# Mutating a nanobody against a Streptomyces DUF6415 protein

The target is a DUF6415 family natural product biosynthesis protein from Streptomyces.

Target sequence, possibly one domain of the protein: MTAPASKVVPLDLETMRACADRTLANDAEVLSPDVLETLTLQLHGHLMLAVPEVETVGQALPEDSVARACARFCVGEARLRLSAQPGRSLSARIAQSQRLARSVRALCDHYENDDHQCPNAPE

Starting nanobody, numbered sequentially rather than by an antibody scheme: QVQLQESGGGLVQPGGSLRLSCAASGRISSDALHSWFRQAPGKEREFVAVANLGDGTAFYADSVQGRFTVSRDDAKNTVYLQMNSLKPEDTAVYYCAILLWPSRGNYFEYWGQGTQVTVSS

A model of the two together, with the target as the first chain:
Amino acid sequence: MTAPASKVVPLDLETMRACADRTLANDAEVLSPDVLETLTLQLHGHLMLAVPEVETVGQALPEDSVARACARFCVGEARLRLSAQPGRSLSARIAQSQRLARSVRALCDHYENDDHQCPNAPE
Amino acid sequence: QVQLQESGGGLVQPGGSLRLSCAASGRISSDALHSWFRQAPGKEREFVAVANLGDGTAFYADSVQGRFTVSRDDAKNTVYLQMNSLKPEDTAVYYCAILLWPSRGNYFEYWGQGTQVTVSS
């Protein structure tokens, strides 16, 4: 009997989106530095998992698909943001974490909507 | 509800330059992604560029990298494709396009009608 270990674990979109939403909330500037650091580490982890998955999903789309072009952008943008070194001020750290969160949201949208995975929300 | 119209195409000599415009009507978020595609005679339509014009980040097909640049006039709902060092291989109908998600799990691609670029000696 073969183990089910060959199953690819899907991205946990609800957890990823919750982390991004918390980071982008209107009261995000009142986060303690410790909470901000934790969210930022989680956002980094989410992007590290999501970037290759969305890249794969996007590459399966037709060459003339606008969705493919947009996925290409979101993957590239996320990679740039992952490599960025923010300034040390609290406001610079908040802004960087918000950029990471926006990338998490965008990658979740592409992963969910690009169609080689299970499309469970037809119009 | 969204309409896109390209303009600025024409005949140009190799090594010349053209600037294409993509005017949008309708409601588009300032963070929307704009893309350019082209279709040469007898070929499949191919990707040219995609950009977020809020911060200027853009990615290009290898065949145009370093020669083409996407930009926006902040005062207008218009996107530009600056094409420099044009080659006969750049001859094509150029299209702008956007992707919108009006609801989760659905999306729509909107395309312009295209503008002809001809690079010929």

All structures and outcomes here are computed predictions, and no binding has been measured.

## Trial 1: Glutamate 109 to methionine

Predicted affinity for the target falls sharply, relative to the starting design, when we mutate glutamate 109 to methionine in the binder's CDR3 loop. Glu109 rests against target Val66 and hydrogen bonds to its backbone. Methionine is a poor hydrogen bond acceptor, which may explain the loss, but the variant cannot be placed reliably on the target. Glu109 stays.

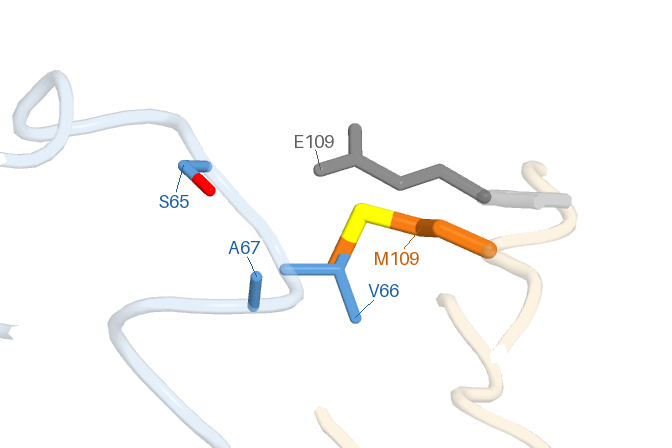
Glutamate 109 (gray) to methionine (orange), overlaid on the earlier pose, with target Ser65, Val66 and Ala67 in blue. Only one of the repeated predictions is pictured each time, with dashes for its possible hydrogen bonds; some don't hold up in repeat predictions, and the text doesn't count them.

## Trial 2: Leucine 33 to alanine

If we mutate leucine 33 to alanine in CDR1, we see looser predicted binding. Leucine touches target Cys70 and Phe73, whereas the shorter alanine reaches only Phe73. The binder shifts, gaining some contacts, including a salt bridge from its Asp55 to target Arg81, but losing its hold on target Arg72. Leucine's bulk probably helps seat the binder on this helix, and it is retained.

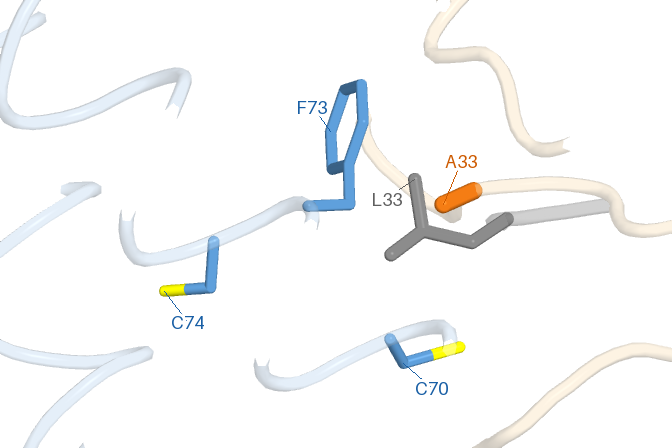
Leucine 33 to alanine, with target Cys70, Phe73 and Cys74.

## Trial 3: Aspartate 55 to arginine

With aspartate 55 to arginine in CDR2, predicted binding goes up. Asp55 puts a negative charge beside the negative target Glu77, while arginine forms a salt bridge with it. Turning repulsion into attraction apparently outweighs two costs: Arg55 lies near the positive target Arg81, and binder Tyr107 leaves target Ala67 as the pose shifts. This becomes the best design so far.

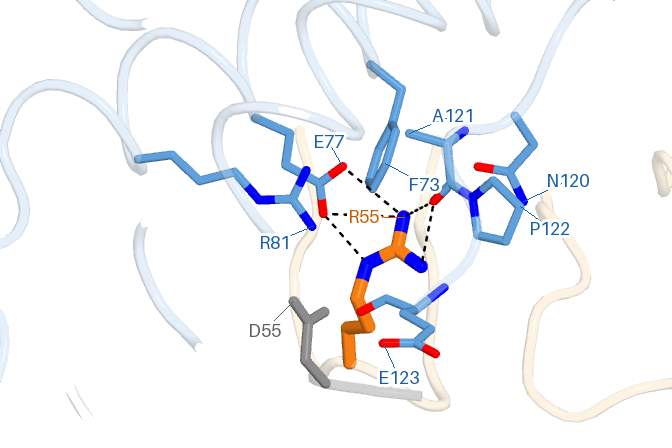
Aspartate 55 to arginine, with target residues including Phe73, Glu77 and Arg81.

## Trial 4: Leucine 33 to phenylalanine, leucine 99 to alanine

Following leucine 33 to phenylalanine in CDR1 and leucine 99 to alanine in CDR3, modelled affinity drops far below that of the best design so far. Phe33 keeps the contacts with target Cys70 and Phe73. Leu99 lies against target Val66, Cys70 and Cys118, but alanine keeps only Val66. The salt bridge from framework Arg45 to target Asp64 also disappears. This trial alone cannot divide the blame, and neither mutation is kept.

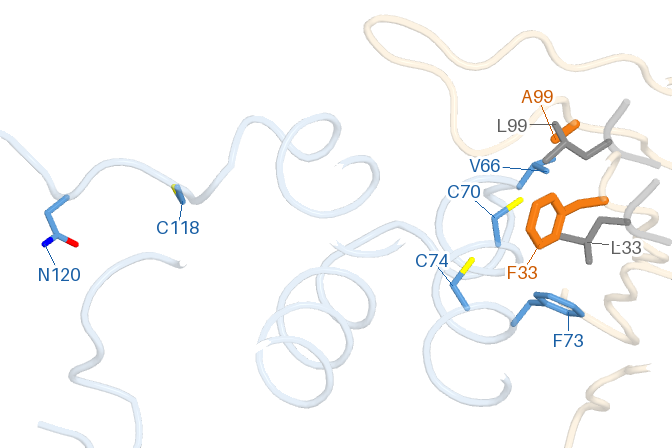
Leucine 33 to phenylalanine and leucine 99 to alanine, with target residues including Val66, Cys70, Phe73 and Cys118.

## Trial 5: Leucine 33 to isoleucine, tyrosine 107 to glutamine

If we introduce leucine 33 to isoleucine and tyrosine 107 to glutamine, we see much looser predicted binding. In the best design so far, Tyr107 in CDR3 leans on target Gln117 and Cys118 and hydrogen bonds to the backbone of His116 and Gln117. Glutamine lacks its ring, and isoleucine branches closer to the backbone than leucine. Either could spoil the fit, but there is no dependable pose to inspect. Both are dropped.

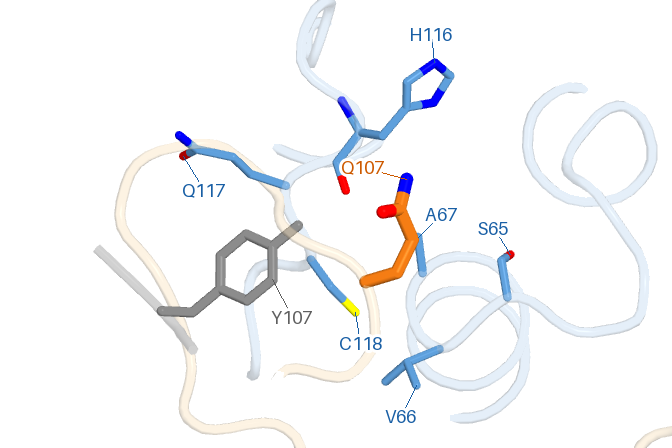
Tyrosine 107 to glutamine, overlaid on the earlier pose, with target residues including His116, Gln117 and Cys118.

## Trial 6: Leucine 33 to phenylalanine

With leucine 33 to phenylalanine alone, computed binding goes down. The ring keeps target Cys70 and Phe73 and adds Cys74. Binder Trp101 and Gly105 also gain contacts, while framework Phe37 loses target Ser65. These changes do not readily explain the decline, so more contact need not mean a better fit. Leu33 stays.

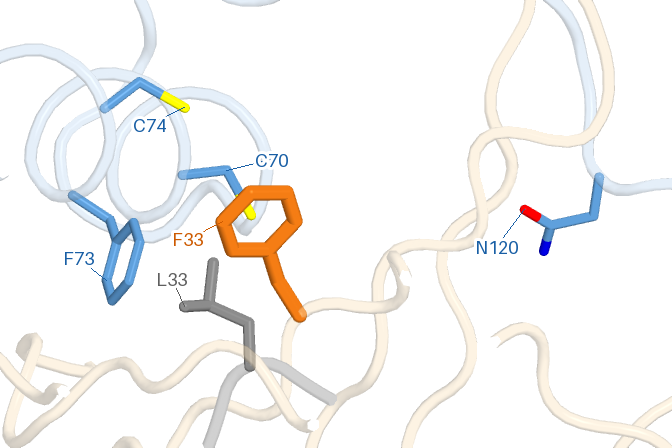
Leucine 33 to phenylalanine, with target Cys70, Phe73, Cys74 and Asn120.

## Trial 7: Glycine 54 to serine, proline 102 to aspartate

Predicted affinity decreases greatly after glycine 54 to serine in CDR2 and proline 102 to aspartate in CDR3. Neither original residue touches the target consistently, and the variant has no trustworthy placement, so contacts offer no explanation. Glycine permits unusual backbone angles and proline restricts them, so altered loop shape is one possibility. The pair is discarded.

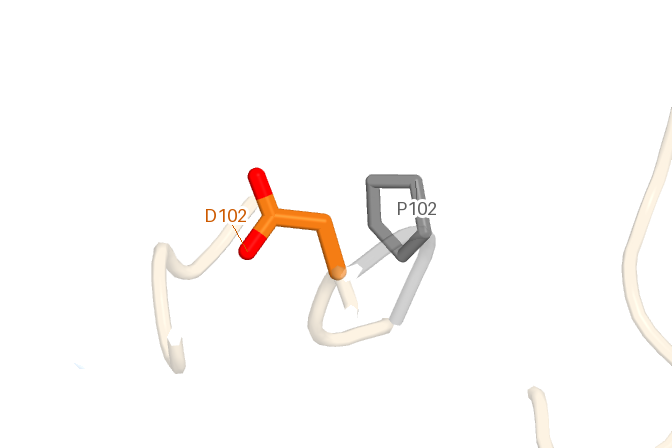
Proline 102 to aspartate, overlaid on the earlier pose, with no target residue near enough to draw.

## Trial 8: Leucine 99 to alanine

If we mutate leucine 99 to alanine by itself, we see far looser modelled binding. No reliable pose emerges. In this background, the binder seems to depend on leucine's nonpolar contact with target Val66, Cys70 and Cys118, which may also be why trial 4 fares worse than trial 6. The best design so far is unchanged.

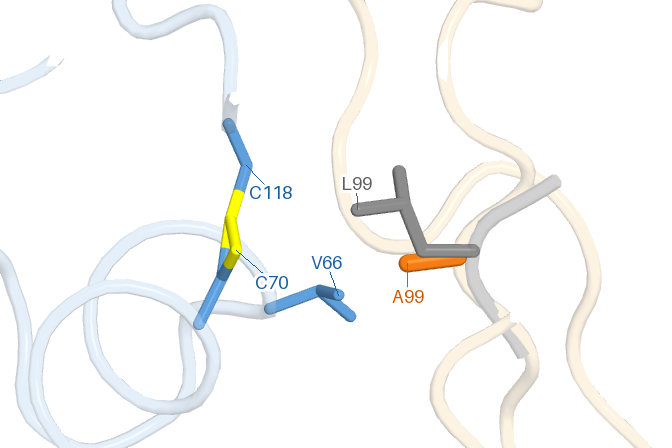
Leucine 99 to alanine, overlaid on the earlier pose, with target Val66, Cys70 and Cys118.

## Trial 9: Glycine 54 to serine, leucine 99 to alanine

With glycine 54 to serine and leucine 99 to alanine, predicted binding goes down steeply. Leucine's side chain is again removed, and the binder's placement is again uncertain. Since Ala99 alone causes a large loss, we learn only that serine at position 54, which had no steady target partner, does not rescue it. The pair is not carried forward.

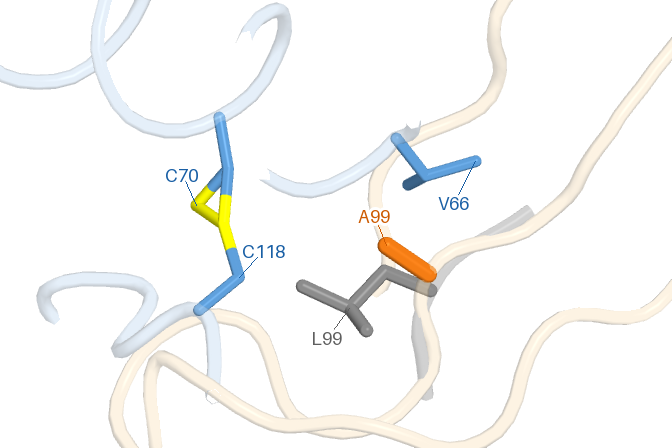
Leucine 99 to alanine in the double variant, overlaid on the earlier pose beside target Val66, Cys70 and Cys118.

## Trial 10: Leucine 99 to alanine, phenylalanine 108 to histidine

Following leucine 99 to alanine and phenylalanine 108 to histidine, both in CDR3, predicted affinity increases greatly. Ala99 only grazes leucine's former partners, and position 108 makes no lasting target contact before or after. The gains lie in the target's C-terminal loop, where binder Asp31 and Trp101 meet Ala121 and binder Leu33 meets Pro122.

Comparison with trial 8 shows that His108 makes the difference when Ala99 is present, although His108 alone is untested. Perhaps the pair lets CDR3 settle differently against that loop. Both mutations join Arg55 in the best design so far.

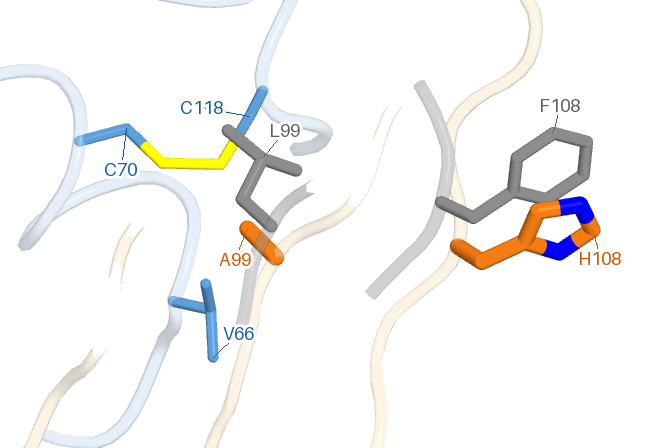
Leucine 99 to alanine and phenylalanine 108 to histidine, with target Val66, Cys70 and Cys118.

## Trial 11: Alanine 97 to phenylalanine, arginine 104 to tyrosine

If we introduce alanine 97 to phenylalanine and arginine 104 to tyrosine in CDR3, we see much looser computed binding. Ala97 just brushes target Val66, as Arg104 does target Asn120. Aromatic rings might crowd the interface or reshape CDR3, but without a credible pose or single mutations the cause remains open. Neither is kept.

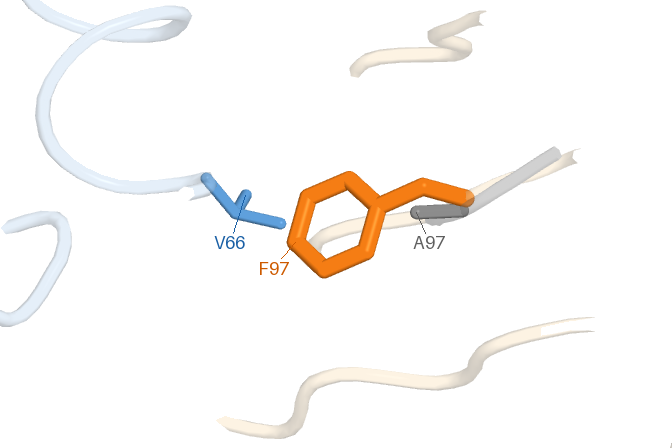
Alanine 97 to phenylalanine, overlaid on the earlier pose, with target Val66.

## Trial 12: Tryptophan 101 to glycine, glycine 105 to leucine

With tryptophan 101 to glycine and glycine 105 to leucine in CDR3, predicted binding goes down sharply. Trp101 hydrogen bonds to the backbone of target Cys118 and nestles against Cys118, Asn120, Ala121 and Pro122; glycine keeps none of this. Position 105 trades a glancing touch on target Asn120 for contact with target Asp109 and Asn113, while binder Asp31 and Leu33 lose the C-terminal loop. Removing the broad tryptophan ring is a plausible cause, though Leu105 may contribute. Both mutations are dropped.

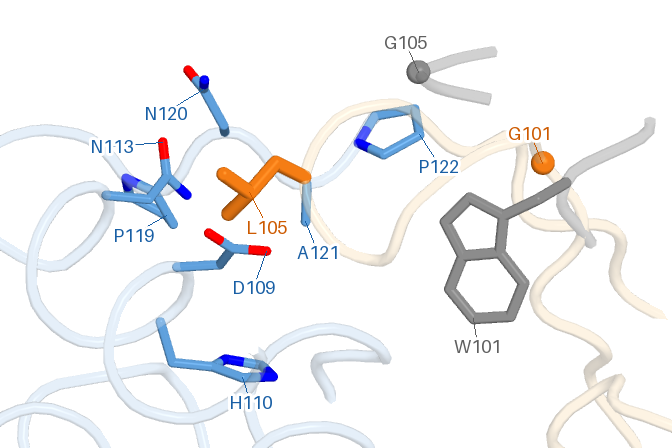
Tryptophan 101 to glycine and glycine 105 to leucine, with target residues including Asp109, Asn113, Asn120, Ala121 and Pro122.

## Trial 13: Threonine 57 to arginine

Predicted affinity is roughly maintained after threonine 57 to arginine in CDR2. Arginine keeps threonine's contact with target Phe73, reaches Leu80 and forms a salt bridge with Glu77. Binder Arg55 also gains a hydrogen bond to the backbone of target Pro122. A second positive charge may add little because Arg55 already pairs with Glu77. Thr57 stays.

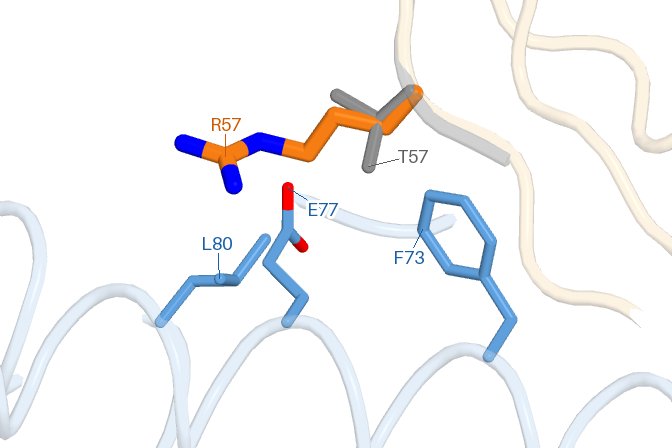
Threonine 57 to arginine, with target Phe73, Glu77 and Leu80.

## Trial 14: Alanine 99 to phenylalanine

If we mutate alanine 99 to phenylalanine, we see looser predicted binding. Where alanine makes only faint contact, the ring presses on target Val66 and Ala69. Binder Trp101 gains target Cys70, but framework Phe37 loses target Ser65 and Val66, and binder Tyr107 swaps target Gln117 for Val66. The ring seems to win contacts at its neighbours' expense, and Ala99 is retained.

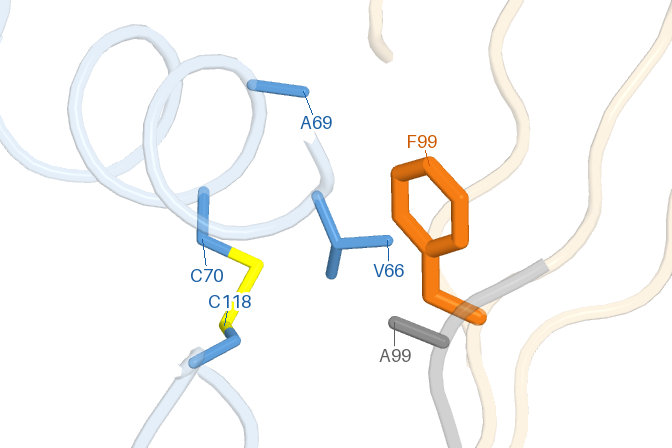
Alanine 99 to phenylalanine, with target Val66, Ala69, Cys70 and Cys118.

## Trial 15: Alanine 51 to threonine, asparagine 52 to serine

With alanine 51 to threonine and asparagine 52 to serine in CDR2, modelled binding goes down a long way. Position 51 still skims target Phe73, and position 52 still rests on it. However, the pose shifts: binder Asp31 and Leu33 lose target Ala121 and Pro122, and Trp101 loses its hydrogen bond to target Cys118. These indirect losses may explain the drop, though neither mutation can be singled out. Both are discarded.

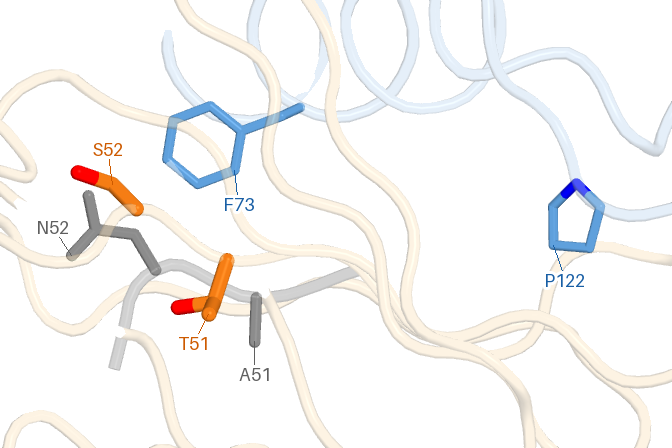
Alanine 51 to threonine and asparagine 52 to serine, with target Phe73 and Pro122.

## The best design and what the target wants

The best design overall comes from trial 10 and is predicted to bind far better than the start, with a confidently modelled interface. It carries aspartate 55 to arginine, leucine 99 to alanine and phenylalanine 108 to histidine.

Final sequence: QVQLQESGGGLVQPGGSLRLSCAASGRISSDALHSWFRQAPGKEREFVAVANLGRGTAFYADSVQGRFTVSRDDAKNTVYLQMNSLKPEDTAVYYCAIALWPSRGNYHEYWGQGTQVTVSS

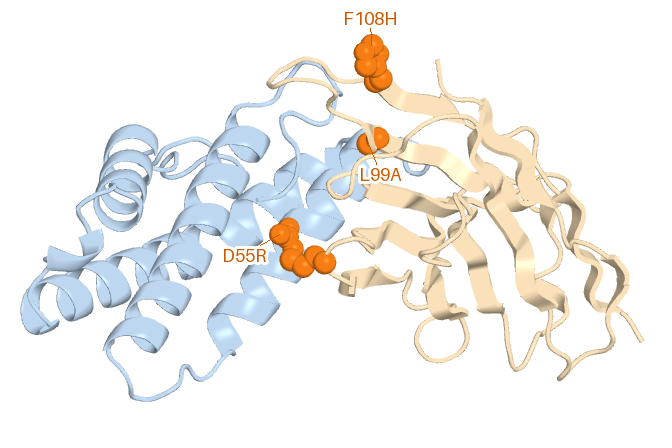
The final complex, with the target pale blue, the binder pale orange and side chains that differ from the start as orange spheres.

The predictions favor a largely nonpolar binder surface along the target helix from Val66 to Leu80, supplied by Leu33, Phe37, Phe47, Val50, Phe59 and Trp111. Leucine suits position 33 better than alanine or phenylalanine. Around this patch they favor complementary polar groups: binder Arg45 for target Asp64, Arg55 for target Glu77, and Glu109 rather than methionine beside target Val66. A second arginine near Glu77 brings no clear gain.

They also favor holding the target's C-terminal loop with aromatic Trp101 and Tyr107, helped by Asp31 and Leu33. Small Ala99 is favored only alongside His108, a reminder that a mutation's value depends on its background. The predictions argue against a negative charge at binder position 55, a bulky ring at 99, and changes that loosen the grip on the C-terminal loop. They also suggest caution with binder loop residues that make little target contact, since changing these can still disrupt the whole interface.